Side-chain substitutions in a nanobody against a Paenibacillus YhcH/YjgK/YiaL family protein

The starting design was a 122-residue nanobody (VHH) that sat across strands and loops of a YhcH/YjgK/YiaL family protein from Paenibacillus. All structures and outcomes here were computed from predicted interfaces, not measured.

Target sequence: MMLGWLADASGRTEYAGIEEALAALKSLAADDWPEGKTVIDGDRLYATVMKATGKLADGLPAEAHERYIDVHLLLEGEETIGWSPRREPIPLVKPYDEETDYLLAAPASDEVMLQLSPGMFAAFYPWDLHRPGLGEGGALRKAVVKLRIDN

Starting nanobody: QVQLQESGGGSVQAGGSLTLSCAASGYTFRELVIGWFRQAPGKENEGVAAILVRYNYTTYADSVKGRFTISRDNAKDTVYLRMNSLKPEDTAIYYCASGKPRPGFINLFEYWGQGTQVTVSS

Backbone model:
Amino acid sequence: MMLGWLADASGRTEYAGIEEALAALKSLAADDWPEGKTVIDGDRLYATVMKATGKLADGLPAEAHERYIDVHLLLEGEETIGWSPRREPIPLVKPYDEETDYLLAAPASDEVMLQLSPGMFAAFYPWDLHRPGLGEGGALRKAVVKLRIDN
Amino acid sequence: QVQLQESGGGSVQAGGSLTLSCAASGYTFRELVIGWFRQAPGKENEGVAAILVRYNYTTYADSVKGRFTISRDNAKDTVYLRMNSLKPEDTAIYYCASGKPRPGFINLFEYWGQGTQVTVSS
């Protein structure tokens, strides 16, 4: 899991492995954040910009992926994302589905709350459980970049 | 596009019960997340309960746990909010909301109904 500011991310070695995802976010910023899915490189690299309202403080299950890195960027409003390490046994709500590349798990009791401000990003790898959309109510706008992990 | 239609609002005395309904259309019902949100006068919108329809996974705000129950009827493409032991502070406009669960957007709600008033008098 990585946490940072998009504006400060350029040239930093600690963000090695997600540079293409961060560059995609900067490209979307230059296009004024077009709503919906933007394909950058087939199914290897794409982004989705979405608005939402009415967050749930207790929230829904955590998610994990196996084939993609997620980079979440908050654009407007507030978002809390719950994070925990992926540990066996996983309390599955939804088993992993290869077509959609995600599983769902019941939240861990030792979950860490990541409070994002506009311009902050959080990157999640296959060993990260993350639970987006937590916190106080209200409107938010966010981008999620999916970057395929080469095998 | 997901379309949502609420019903079942009204007035009730404190300690009473109401059941709200949310009929969903325009997308596969079992692939939806559906939630109930409420807005009291002068307050922000707050989440009350939600259901991940396919898995019958439910969550509740602390303020309603033990009093409210969210449920699904797959035959009618409808979600219910059964509200028991109602208090005056439950008075609000109740909104049904929905999203399409997908990576990164599981707990985010994009589509909203028009709202239904619930009034709980002392």
């Amino acid at each position: 899991m990585m946490l940072g500011w998009l504006a400060d991310a350029s040239g930093r070695t600690e963000y090695a492995g997600i540079e293409e995802a961060l560059a995609a976010l900067k490209s979307l910023a230059a296009d004024d954040w077009p709503e919906g899915k933007t394909v950058i490189d087939g199914d290897r690299l794409y982004a989705t910009v979405m608005k939402a309202t009415g967050k749930l403080a207790d929230g829904l299950p955590a998610e994990a992926h196996e084939r993609y890195i997620d980079v979440h960027l908050l654009l407007e409003g507030e978002e809390t994302i719950g994070w925990s390490p992926r540990r066996e046994p996983i309390p599955l709500v939804k088993p992993y589905d290869e077509e959609t590349d995600y599983l769902l798990a019941a939240p861990a009791s030792d979950e860490v709350m990541l409070q994002l401000s506009p311009g902050m990003f959080a990157a999640f790898y296959p060993w990260d459980l993350h639970r987006p959309g937590l916190g106080e109510g209200g409107a938010l706008r966010k981008a999620v970049v999916k970057l395929r992990i080469d095998n | 596009q997901v379309q949502l239609q609420e019903s079942g609002g009204g007035s009730v005395q404190a300690g009473g019960s109401l059941t709200l309904s949310c009929a969903a259309s325009g997308y596969t019902f079992r692939e939806l997340v559906i939630g109930w949100f409420r807005q009291a006068p002068g307050k922000e919108n707050e989440g009350v309960a939600a259901i991940l329809v396919r898995y019958n996974y439910t969550t509740y705000a602390d303020s309603v746990k033990g009093r409210f129950t969210i449920s699904r009827d797959n035959a009618k493409d409808t979600v219910y909010l059964r509200m028991n032991s109602l208090k005056p502070e439950d008075t609000a406009i109740y909104y049904c909301a929905s999203g399409k669960p997908r990576p990164g957007f599981i707990n985010l709600f994009e589509y909203w109904g028009q709202g239904t008033q619930v009034t709980v008098s002392s």

Numbering is sequential along each chain, not by an antibody scheme. The binder's CDR3 laid F105 and L108 on the target's strands around M50, while binder F109 made a backbone hydrogen bond with target T53. From CDR2, Y57 and T59 met the target loop spanning G59 to P61. Framework residues F37 and W112 covered target T53 to L56.

1. N107I, in CDR3, was predicted to bind worse than the parent sequence, meaning the best design so far. The asparagine had hydrogen-bonded to the backbone of target P132 and touched G59, L60 and G133. Isoleucine met only target L60 and P61, and binder P103 came away from target H65 and Y102. A hydrocarbon side chain cannot make that hydrogen bond, which probably contributed.

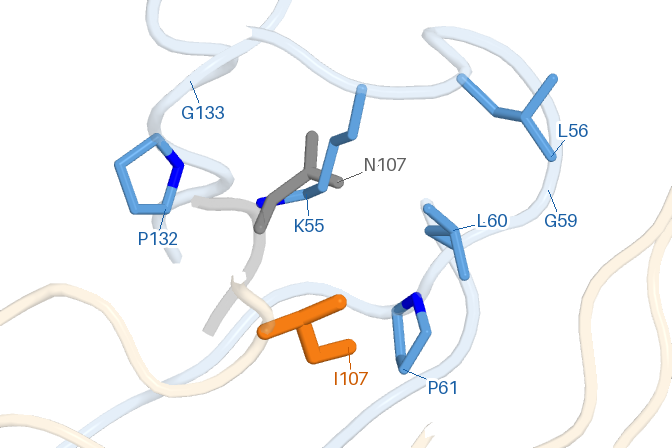
N107I near target G59, L60, P61, P132 and G133, with the old side chain gray, the new one orange and target residues blue. These views use one predicted model apiece and draw its polar contacts as dashes; only those that persist from model to model count as bonds in the text.

2. With P101R in CDR3, the nanobody was predicted to bind far worse. The proline had only grazed target Y102, and the arginine variant could not be placed reliably on the target. So slight a contact does not explain a drop this large.

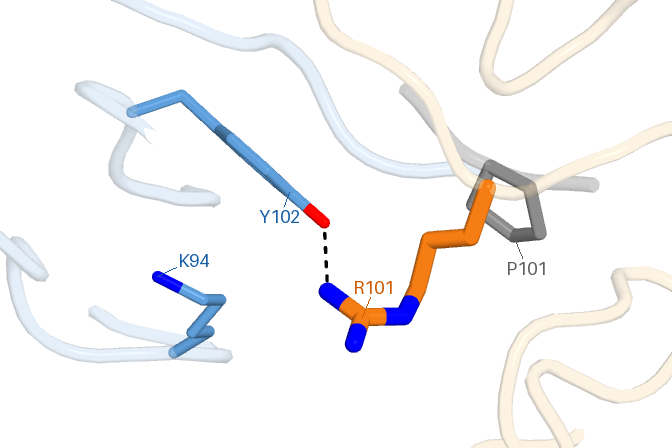
P101R with target K94 and Y102.

3. The CDR3 substitution L108M was predicted to bind better and was carried forward. Leucine had rested against target M50, A52 and L140. Methionine kept those partners and also reached K142, although binder I106 lost touch with target Y102. The longer, more flexible side chain plausibly covered this hydrophobic patch more fully, and the carbon stem of a lysine can form part of such a surface.

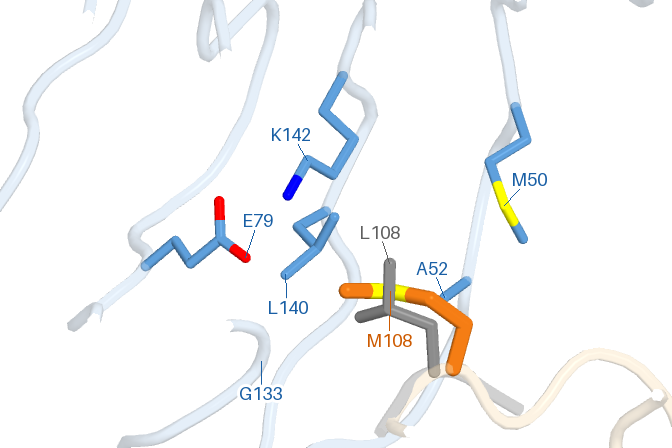
L108M among target M50, A52, L140 and K142.

4. F109L, made on the new parent sequence, was predicted to bind worse. Leucine preserved the backbone pairing with target T53 and the contact with L56, but gave up a further hydrogen bond to T53 and the contact with G54. Binder Y55 also left target V93. Leucine seemed to fit this strand end less closely than phenylalanine had.

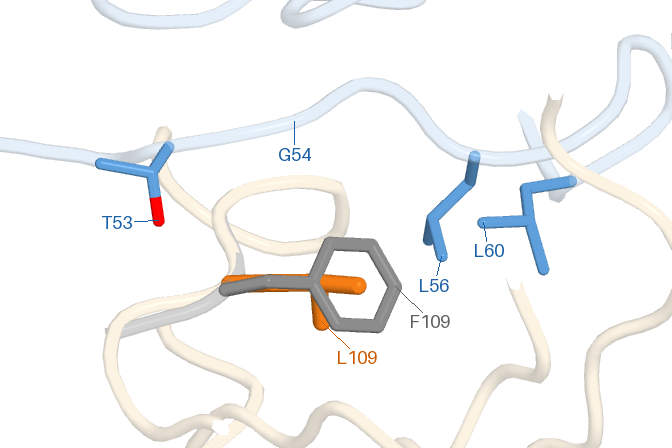
F109L beside target T53, G54, L56 and L60.

5. The F105I variant was predicted to bind far worse. The phenylalanine ring had spanned target T48, M50, K142 and V144, whereas isoleucine reached only T48 and M50. New contacts elsewhere with target G59 and L60 did not make up for it. A broad, flat ring probably covers this strand surface in a way that a compact, branched side chain cannot.

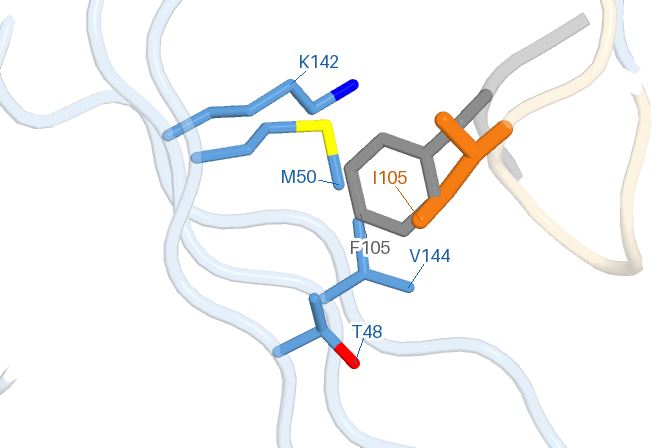
F105I against target T48, M50, K142 and V144.

6. In CDR2, T59E gave a design predicted to bind far worse. Threonine had hydrogen-bonded to the backbone of target G59, and glutamate stayed in contact without that bond. Binder F37, A50 and F109 all lost their hold on target L56. A longer, charged side chain lacking threonine's hydroxyl may have unsettled the fit along this loop.

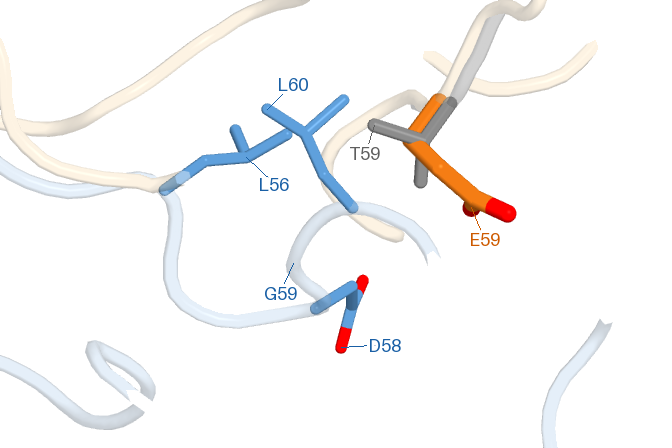
T59E near target L56, D58, G59 and L60.

7. F105V was predicted to bind far worse than the parent sequence. Of the surface that the ring had covered, valine only brushed target M50, and hydrogen bonds from binder T59 to target G59 and from binder F109 to target T53 disappeared. Being smaller than isoleucine, valine presumably left still more of the patch uncovered.

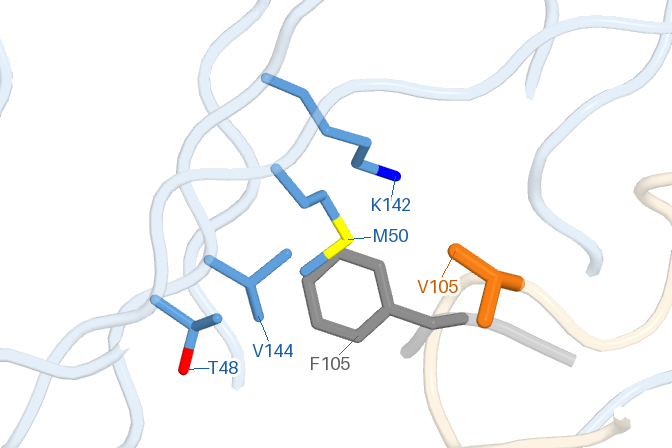
F105V with target T48, M50, K142 and V144.

8. After Y57H in CDR2, the design was predicted to bind worse. Tyrosine had lain against target L60, P61 and V93, and histidine held P61 and V93 but not L60. Binder T59 and F109 also lost hydrogen bonding to the target. Aromatic rings often sit well against proline, so histidine may have done part of the job while being too small or too polar for all of it.

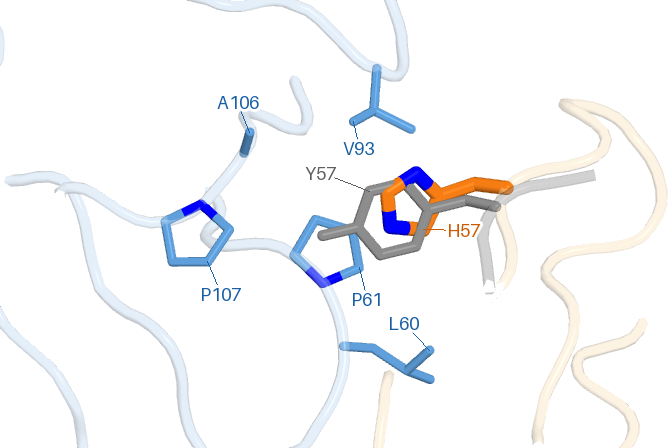
Y57H beside target L60, P61 and V93.

9. The trial of F105L produced a variant predicted to bind far worse. Leucine retained target T48, M50 and V144, missing only K142, while contacts elsewhere were both gained and lost. It kept more of the ring's partners than isoleucine or valine had, yet the penalty was again large. This suggested that hydrophobicity alone was not enough, and that the ring's size or shape mattered.

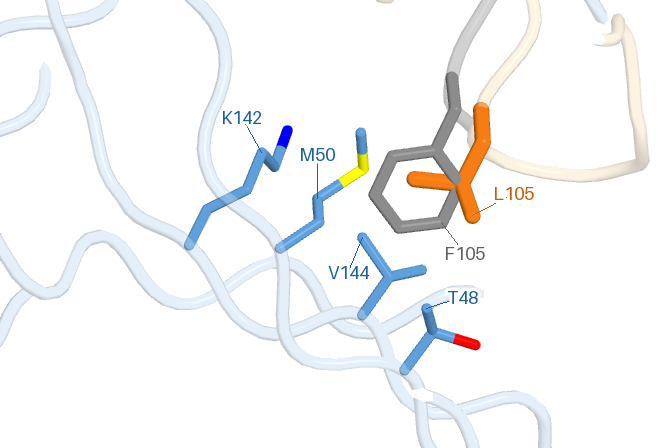
F105L facing target T48, M50, K142 and V144.

10. A50F, in the binder's CDR2, was predicted to bind far worse. Alanine had touched target L56, but phenylalanine met A57 instead. Binder F37 lost target G54, and binder T59 lost its hydrogen bond to target G59. There was probably too little room for a ring, so the added bulk disturbed its neighbours.

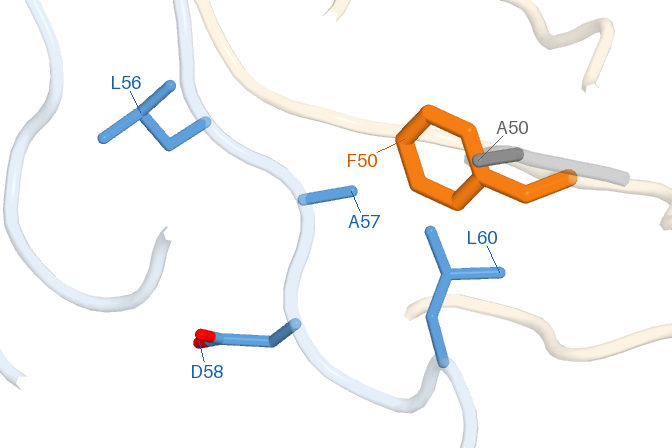
Binder A50F near target L56, A57, D58 and L60.

11. With Y57M, the nanobody was predicted to bind far worse. Like histidine, methionine kept target P61 and V93 and lost L60. In addition, binder V33 parted from target L60, and binder F37 and A50 from target L56. Since histidine cost less with the same direct partners, a rigid ring may have helped hold the surrounding interface in place.

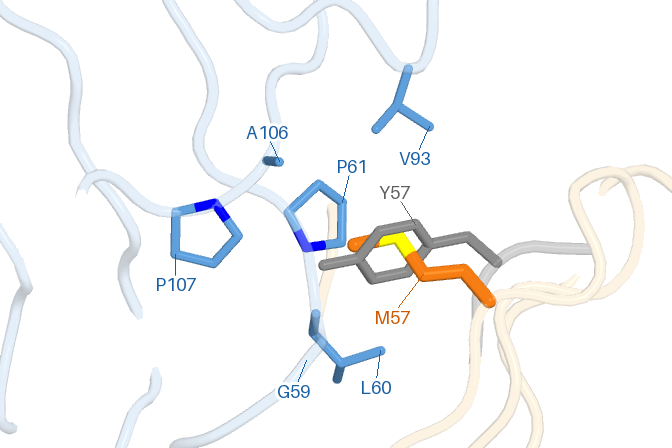
Y57M with target G59, L60, P61 and V93.

12. The CDR3 substitution I106K was predicted to bind far worse. Isoleucine had nestled against target P61 and L104, and no dependable binding arrangement emerged for the lysine variant. Putting a charge between nonpolar partners is a plausible cause, though there were no reliable new contacts to check that against.

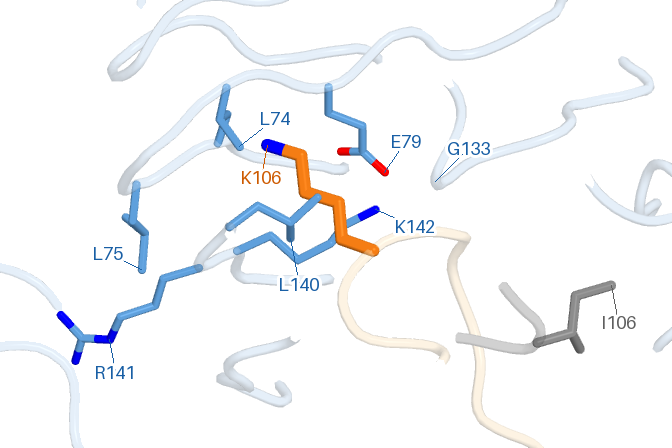
I106K laid onto the earlier design's pose, with target L74, E79, L140, R141 and K142 among the residues drawn.

13. F109D was predicted to bind far worse, and the nanobody shifted on the target. Aspartate hydrogen-bonded to the backbone of target T53, but the backbone-to-backbone pairing was gone, as were the contacts with G54 and L56. Hydrogen bonds gained elsewhere did not rescue it. A short, charged side chain was probably a poor neighbour for target L56.

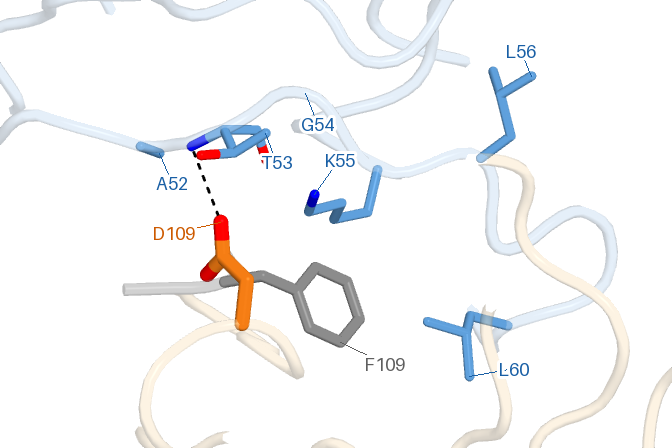
F109D alongside target A52 to L56 and L60.

14. Changing the recently introduced methionine, M108N was predicted to bind worse. Asparagine touched only target A52, giving up M50, L140 and K142, and neighbouring binder F109 lost its backbone hydrogen bonds to target T53. Together with L108M, this pointed to a preference for nonpolar reach at position 108, which may also steady the adjacent backbone.

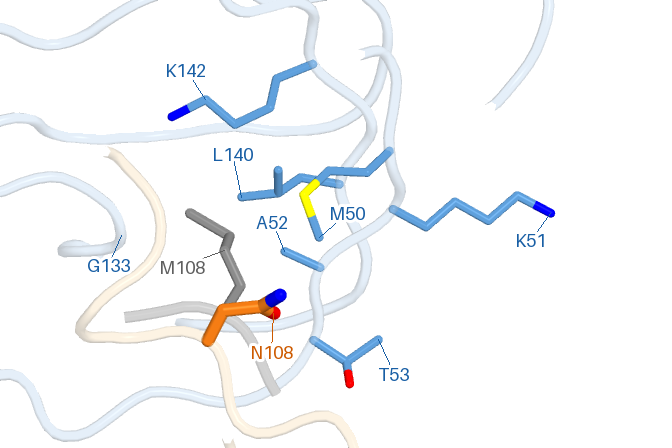
M108N among target M50, A52, T53, L140 and K142.

15. The Y57A variant was predicted to bind far worse. It removed the ring that had met target L60, P61 and V93, and the modelling found no convincing placement for the nanobody. With the histidine and methionine results, this suggested that a large aromatic side chain anchored CDR2 here.

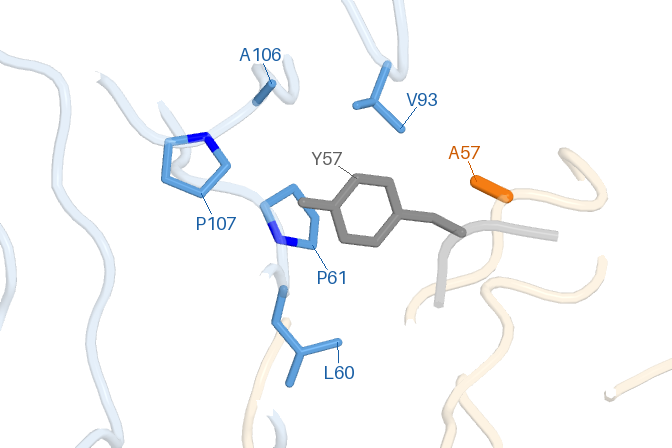
Y57A near target L60, P61 and V93.

16. With F109I, the design was predicted to bind better, and it became the parent sequence. Isoleucine kept the backbone pairing with target T53 and extended it to G54, while touching K55 as well as G54 and L56. Binder Y57 gained a hydrogen bond to the backbone of target G59, although binder F37 lost target G54 and K55. Isoleucine branches next to the backbone and favors an extended conformation, which could explain why it helped where its isomer leucine did not.

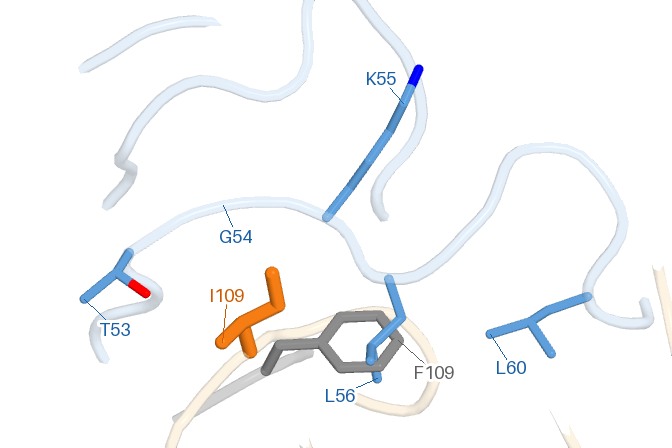
F109I beside target T53, G54, K55 and L56.

17. P101L was predicted to bind better and was kept. Proline had made no lasting target contact in this parent sequence, and leucine only skimmed target Y102. The changes lay elsewhere: binder L52 gained target L60, and binder Y55 took up target L104 as binder I106 released it. Direct contacts do not explain the gain. CDR3 may have settled differently, but removing proline was unlikely to be the whole reason, since arginine had fared far worse in the starting design.

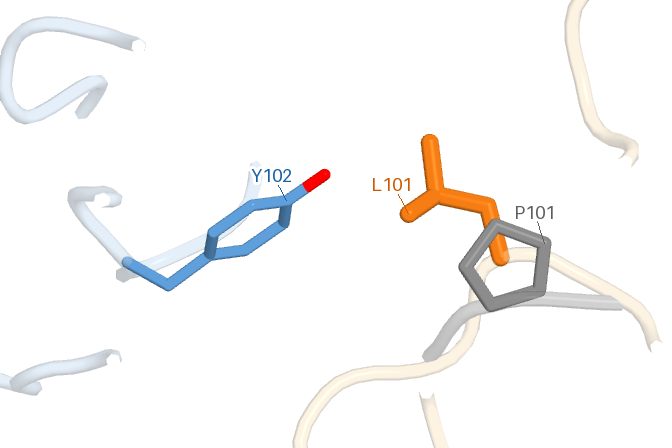
P101L with target Y102.

The best design overall carried P101L/L108M/F109I. It was predicted to bind far better than the start, with a confidently modelled interface.

Final nanobody: QVQLQESGGGSVQAGGSLTLSCAASGYTFRELVIGWFRQAPGKENEGVAAILVRYNYTTYADSVKGRFTISRDNAKDTVYLRMNSLKPEDTAIYYCASGKLRPGFINMIEYWGQGTQVTVSS

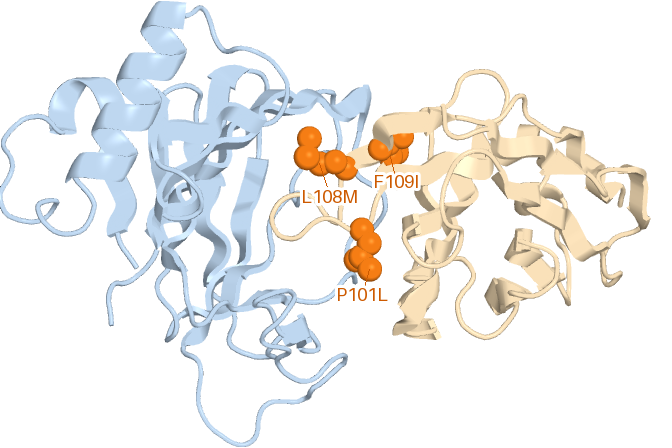
The final complex, with the target pale blue, the binder pale orange and the P101L/L108M/F109I side chains as orange spheres.

Against this target, the predictions favored a CDR3 that covered the strand surface around target M50 and paired its backbone with target T53 and G54. In the binder, that meant phenylalanine at 105, a long nonpolar side chain such as methionine at 108, and isoleucine at 109. Along the target's loops, they favored binder tyrosine at 57, a small residue at 50, and the short hydrogen-bonding side chains of T59 and N107. Leucine at binder 101 helped, apparently indirectly, and was tried only with M108 and I109 in place.

The predictions disfavored aliphatic replacements for the binder's rings at 57 and 105, a smaller ring at 57, bulk at 50, isoleucine at 107, a short polar residue at 108 and leucine at 109. Every charged substitution tried, at binder positions 59, 101, 106 and 109, was predicted to bind far worse.